A methionine near the end of a helix marked this site on a bacterial anti-sigma factor antagonist. Its flexible, greasy side chain lay beside a stretch of hydrophobic residues fringed with lysines. The binder was a helical protein of 94 residues. All structures and effects described here came from a predictive model, and real binding may differ.

The target sequence: MQNKNEVTLKKQGSVVIFNIQGDITSFSEPFLNQAYKEANDQGTEKILLNLEEGAYINSGGIAVLIQILAQTKKNNQQISITGLSEHFKKIFNMVGITKFADIHNDVESAIAVMSK

The starting binder: GLEEKIKKAKKLEAEIKKHLDTEIDVVLPIMAHIQTQVLKLSKKEKRSEKEKAIWDLMVEILRIKVKRYRKEIKNSNKYNKELFKMVEDYLKKL

The binder's second and third helices faced the site. Each round mutated the incumbent, the best design up to that point. Below, binder residues are given by position, and names such as M94, the methionine, belong to the target.

The first round changed V to Y at position 27, I to V at 54 and E to N at 60. The valine had touched M94, the isoleucine Q67 and A70, and the glutamate had lain against F100 while pairing with K73. From what the model said, the mutations likely diminished binding greatly. No reliable pose emerged, so the cost of added bulk could not be separated from that of lost packing or charge.

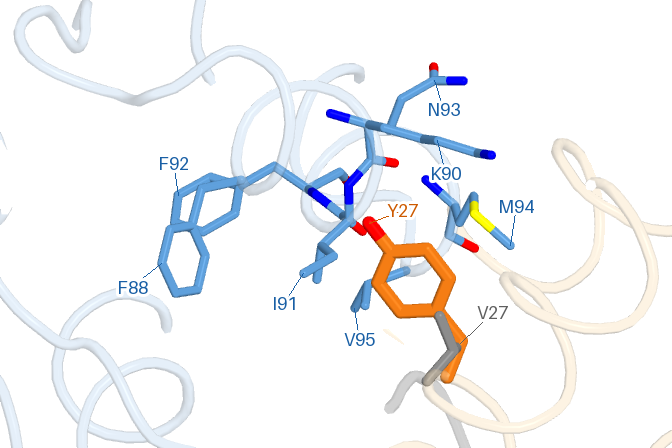
V to Y at position 27 near M94 and V95, with the variant laid onto the earlier pose, the old side chain gray, the new orange and the target's residues blue. Each close-up shows one of several predicted models, with close polar atoms joined by dashes; the description keeps to bonds found in a majority of the models.

Next came I to P at position 30, K to S at 65 and R to K at 68. The isoleucine had rested on S59, I62 and V95, while the lysine and arginine hydrogen-bonded to the backbones of M94 and N93, respectively. The predicted binding verdict was an improvement, and this became the incumbent. Proline kept the same partners, and serine bonded to the V95 backbone. The new lysine held N93 without the arginine's close approach to K99, so eased charge repulsion may have helped.

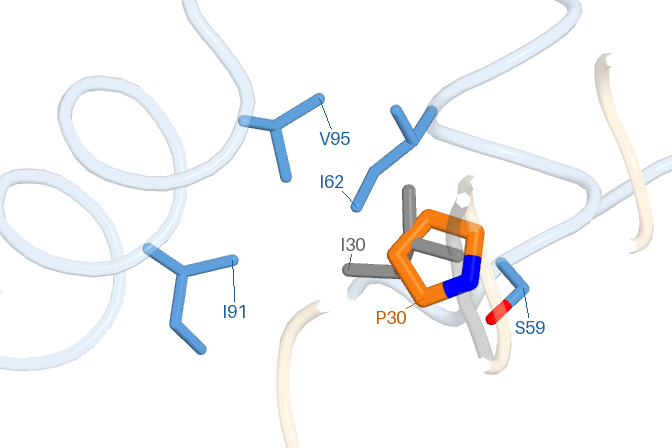
I to P at position 30, beside S59, I62 and V95.

The third round brought E to D at position 49, I to T at 54 and E to Y at 60. Position 49 had grazed K74, position 54 had covered Q67 and A70, and position 60 had met K73 and F100. The complex was expected to form less readily. Aspartate settled against K74, but threonine lost A70, and tyrosine kept F100 without the salt bridge. Either loss could have contributed.

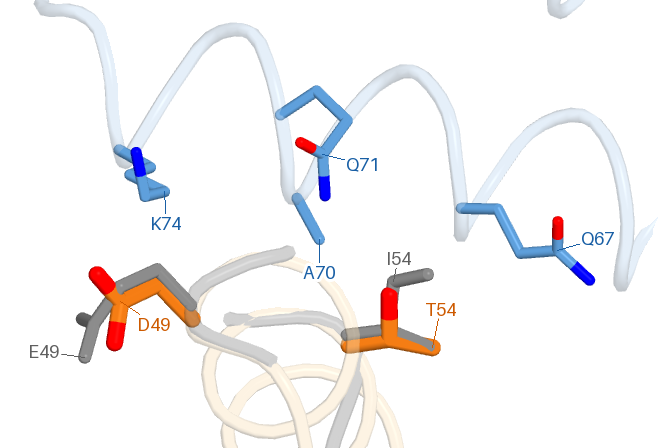
I to T at position 54 and E to D at 49, with Q67, A70 and K74.

The fourth round changed E to R at position 49, near K74, K to H at 50, which lay on Q71, and E to D at 60, the partner of K73. With these applied, modelled binding was sharply reduced, and no pose could be trusted. A shorter acid may have served the K73 and F100 patch poorly, although the cause remained uncertain.

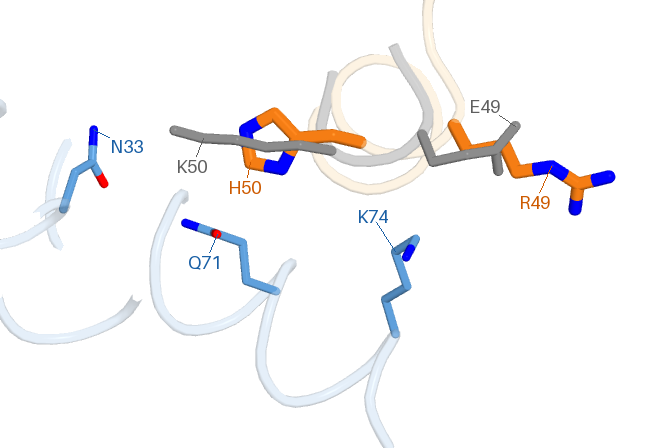
K to H at position 50 and E to R at 49, with N33, Q71 and K74.

Then came I to L at position 34, Q to K at 37 and I to Q at 54. These had respectively touched I66, hydrogen-bonded to Q67, and covered Q67 and A70. The complex was predicted to be far less stable. The new residues all found partners, including a salt bridge from lysine to E29, but positions 33, 53 and 58 lost contacts with S59, A70 and A63. The helices may have seated less snugly.

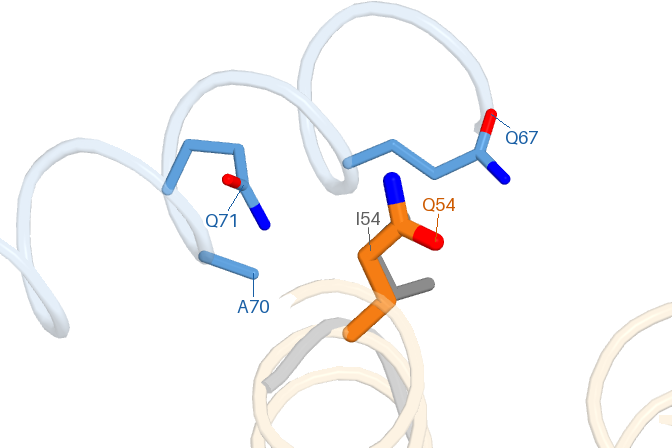
I to Q at position 54, facing Q67, A70 and Q71.

The sixth round changed L to F at position 57, M to V at 58 and I to M at 61. All three had touched I66, with the leucine also meeting L69, A70 and F100, the methionine A63, and the isoleucine V95 and F100. Against the incumbent, the mutations lowered predicted affinity steeply and left no dependable pose. Every replacement was hydrophobic, which suggested that shape mattered here as well as greasiness.

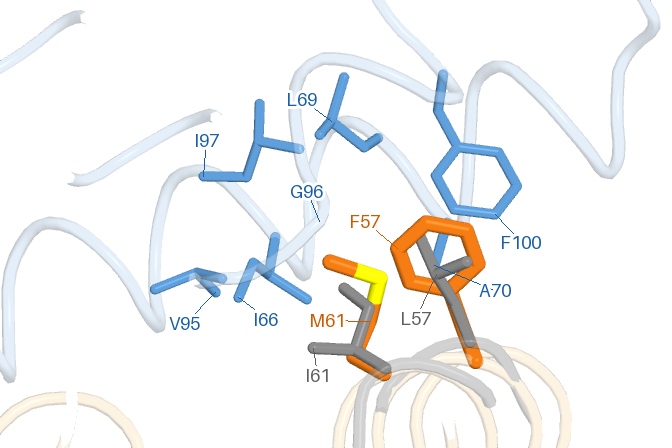
L to F at position 57 and I to M at 61, around I66, L69 and F100.

The seventh round introduced P to N at position 29, which barely reached S59, T to V at 36, which had no lasting contact, and M to F at 58, which lay on A63 and I66. By the model's account, this likely enhanced binding, and all three were carried forward. Phenylalanine kept both partners and extended to Q67, while the glutamate at 23 gained a salt bridge to K90. The ring plausibly covered more surface beside the small A63, though removing a helical proline may also have helped.

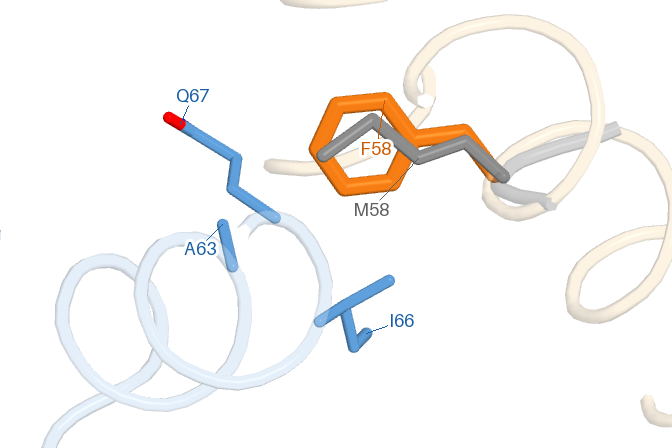
M to F at position 58, against A63, I66 and Q67.

The eighth round tried V to I at position 26, K to G at 50 and L to M at 57. The valine had touched I91, the lysine Q71, and the leucine I66, L69, A70 and F100. The computed verdict on binding was roughly steady, and the incumbent stayed. Isoleucine added M94, and methionine kept the leucine's partners while reaching K73. Losing the contact with Q71 and the links to K90 and N93 perhaps offset those gains.

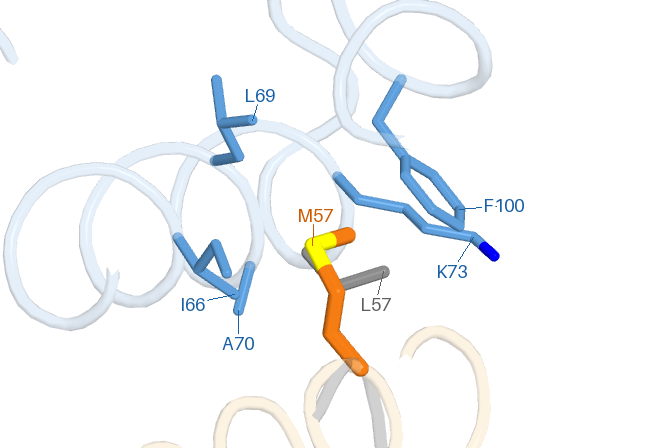
L to M at position 57, among I66, L69, A70, K73 and F100.

There followed K to Q at position 5, away from the target, P back to I at 30, by then touching only I62, and S to Q at 65, bonded to the V95 backbone. The complex was predicted to form more readily, making this the incumbent. Isoleucine regained S59 and V95, glutamine both bonded to and lay against V95, and the tyrosine at 69 gained a hydrogen bond to the M94 backbone. Fuller coverage of V95 was a likely reason, and the earlier gain may have owed little to proline.

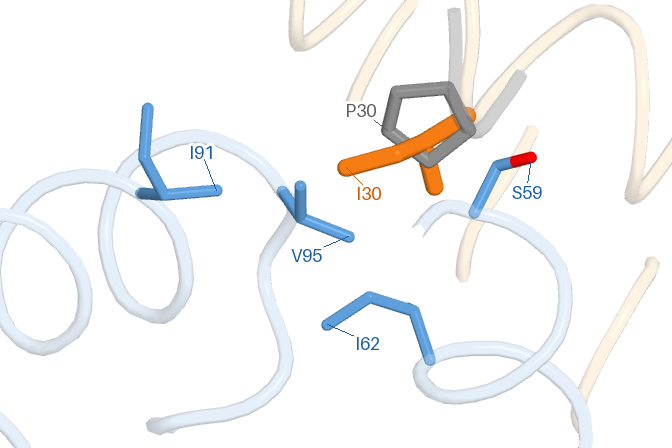
P to I at position 30, with S59, I62, I91 and V95.

The tenth round combined V to I at position 26, on I91, L to F at 28, without a steady partner, and E to D at 49, skimming K74. Modelled binding was about maintained, so the mutations were set aside. The three positions kept essentially the same contacts, which probably explained the indifference.

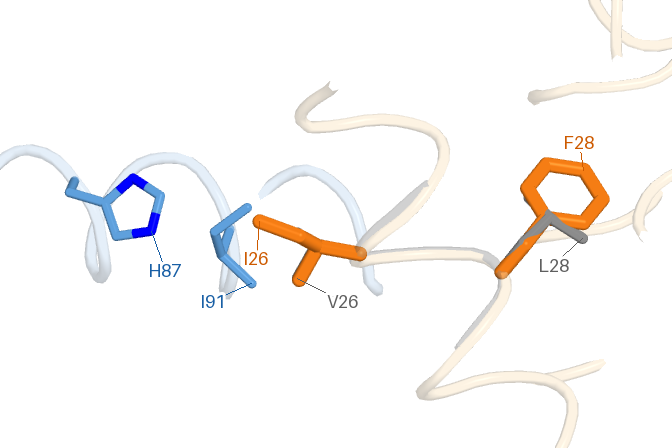
V to I at position 26 and L to F at 28, near H87 and I91.

The eleventh round changed H to L at position 33, L to K at 57 and K to R at 68. Histidine had covered S59 and G60, leucine had sat among I66, L69, A70 and F100, and lysine had bonded to the N93 backbone. The complex was expected to be much less stable. The binder shifted, leaving position 33 on K99, 57 at S59 and 68 paired with E29, while K90 and I91 lost contacts. Burying a charge in the leucine's hydrophobic seat was probably too costly.

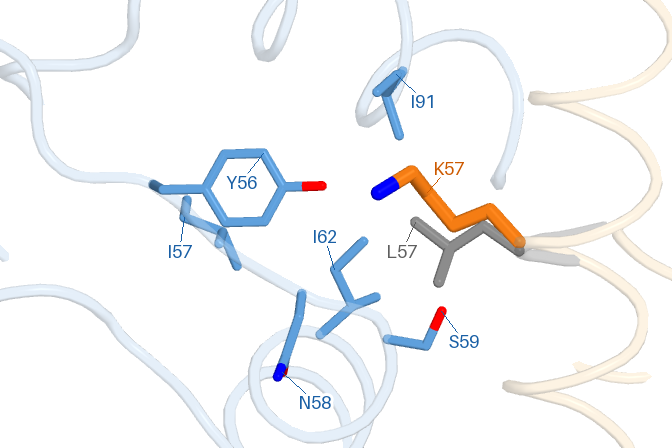
L to K at position 57, with the old binder laid onto the new pose near N58, S59 and I62.

Next were E to Y at position 23, V to T at 26 and S to K at 42. The glutamate had paired with K90 and lain on I91 and M94, the valine had touched I91, and the serine had no regular partner. These kept predicted affinity near baseline and were not adopted. Threonine held I91, and tyrosine preserved the packing while apparently trading the salt bridge for a hydrogen bond to H87.

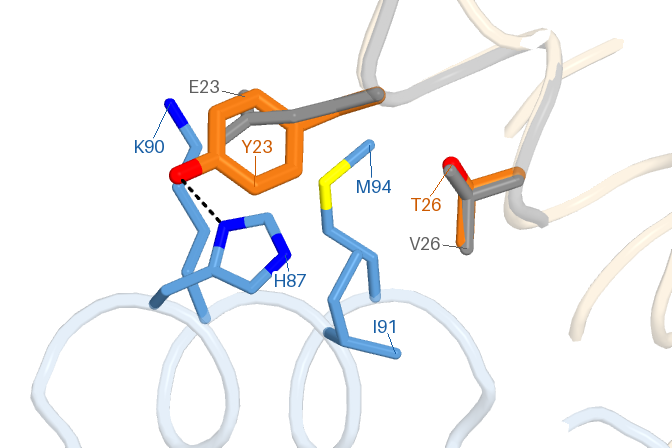
E to Y at position 23 and V to T at 26, with H87, K90, I91 and M94.

The thirteenth round brought E to D at position 23, the partner of K90, E to R at 49, near K74, and K to E at 68, bonded to N93. The model indicated little effect on binding, and the incumbent stood. Aspartate kept the salt bridge and bonded to H87, arginine only grazed K74, and position 68 lost steady contact. The N93 bond thus seemed dispensable or replaceable.

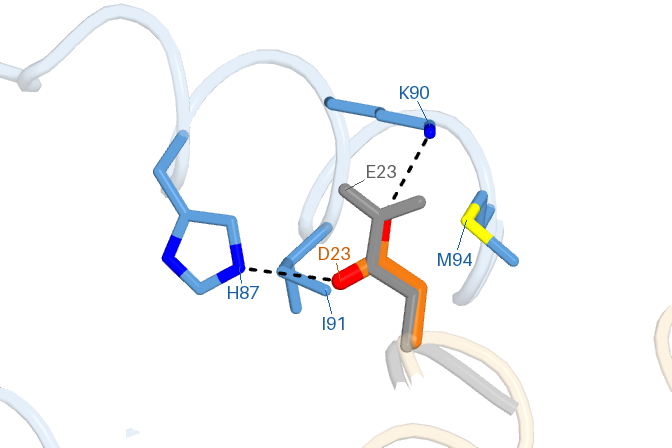
E to D at position 23, beside H87, K90, I91 and M94.

Then came E to D at position 13, which brushed S59, I to V at 30, on S59, I62 and V95, and I to D at 61, on I66 and F100. The predicted verdict was far worse binding, with no credible pose. A carboxylate between two hydrophobic side chains was the likeliest culprit, though it was not tested alone.

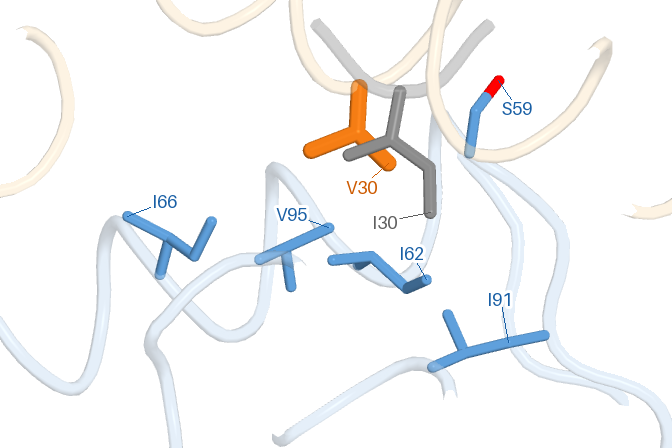
I to V at position 30, near S59, I62 and V95.

The fifteenth round changed I to N at position 34, on I66, K to L at 50, on Q71, and Q to E at 65, bonded to V95. The complex was expected to form about as readily, and the incumbent remained. Asparagine barely reached A63 and I66, leucine kept Q71, and glutamate lay on V95 without the hydrogen bond. New contacts from position 27 to V95 and from 68 to the M94 backbone may have compensated.

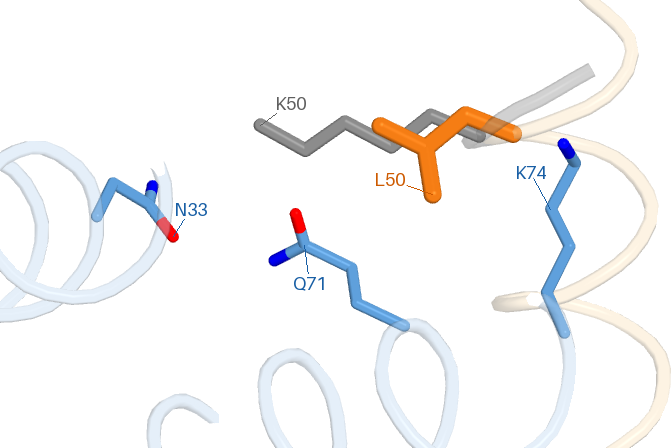
K to L at position 50, with N33, Q71 and K74.

The sixteenth round tried E to M at position 23, on K90, I91 and M94, K to T at 50, on Q71, and I to M at 61, on I66 and F100. Computed binding was essentially maintained, and nothing was carried forward. Position 23 kept its packing without the salt bridge, threonine held Q71, and methionine at 61 also reached V95, G96 and I97. Its acceptance here shifted suspicion for the sixth round toward positions 57 and 58.

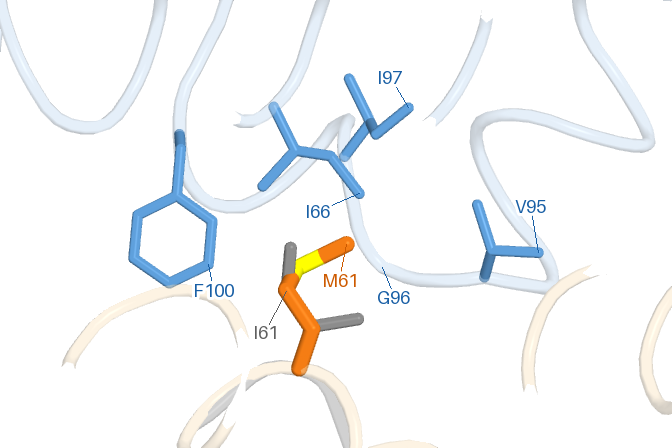
I to M at position 61, among I66, V95, G96, I97 and F100.

The seventeenth round changed I to M at position 30, L to I at 57 and E to D at 60. The isoleucine had covered S59, I62 and V95, the leucine I66, L69, A70 and F100, and the glutamate K73 and F100. The complex was predicted to be less stable. Methionine added A63 and the new isoleucine kept the leucine's partners, but position 34 lost I66. Aspartate still paired with K73 yet missed F100, hinting that length mattered alongside charge.

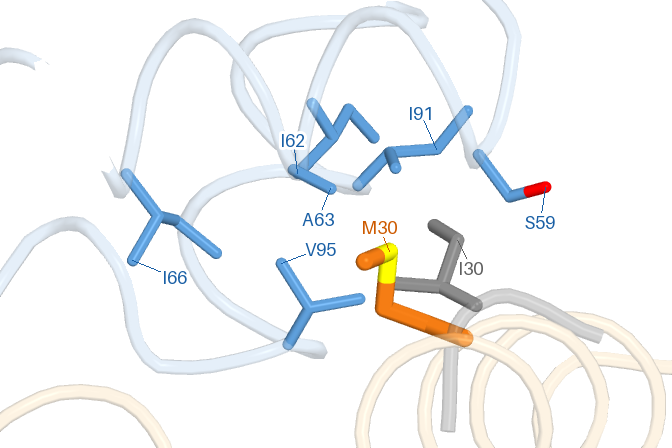
I to M at position 30, with S59, I62, A63 and V95.

The best design overall came from the ninth round, with a confidently modelled interface and predicted binding far better than at the start. It carried K to Q at position 5, P to N at 29, T to V at 36, M to F at 58, K to Q at 65 and R to K at 68.

Its sequence: GLEEQIKKAKKLEAEIKKHLDTEIDVVLNIMAHIQVQVLKLSKKEKRSEKEKAIWDLFVEILRIQVKKYRKEIKNSNKYNKELFKMVEDYLKKL

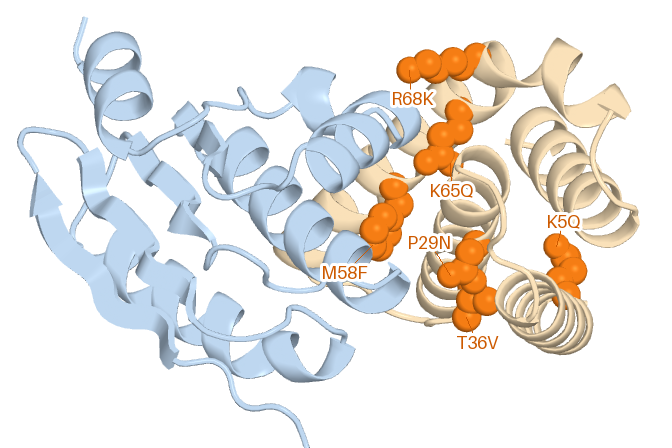
The final complex, with the target pale blue, the binder pale orange and side chains that differ from the start as orange spheres.

Because mutations always came in threes, the preferences of single positions remained inferences. The predictions favored a hydrophobic center over the target's I66 and F100, with leucine or methionine at binder position 57, isoleucine or methionine at 61 and phenylalanine at 58. Isoleucine suited position 30, against I62 and V95, and position 54, against Q67 and A70. They also favored glutamate at 60, able to reach both K73 and F100, and glutamine at 65 with tyrosine at 69 along the backbone of V95 and M94. Positions 23, 26, 49, 50 and 68 allowed more variety. The predictions disfavored designs with a charge at 57 or 61, with several central side chains reshaped at once, or with any of the replacements tried at 54 and 60.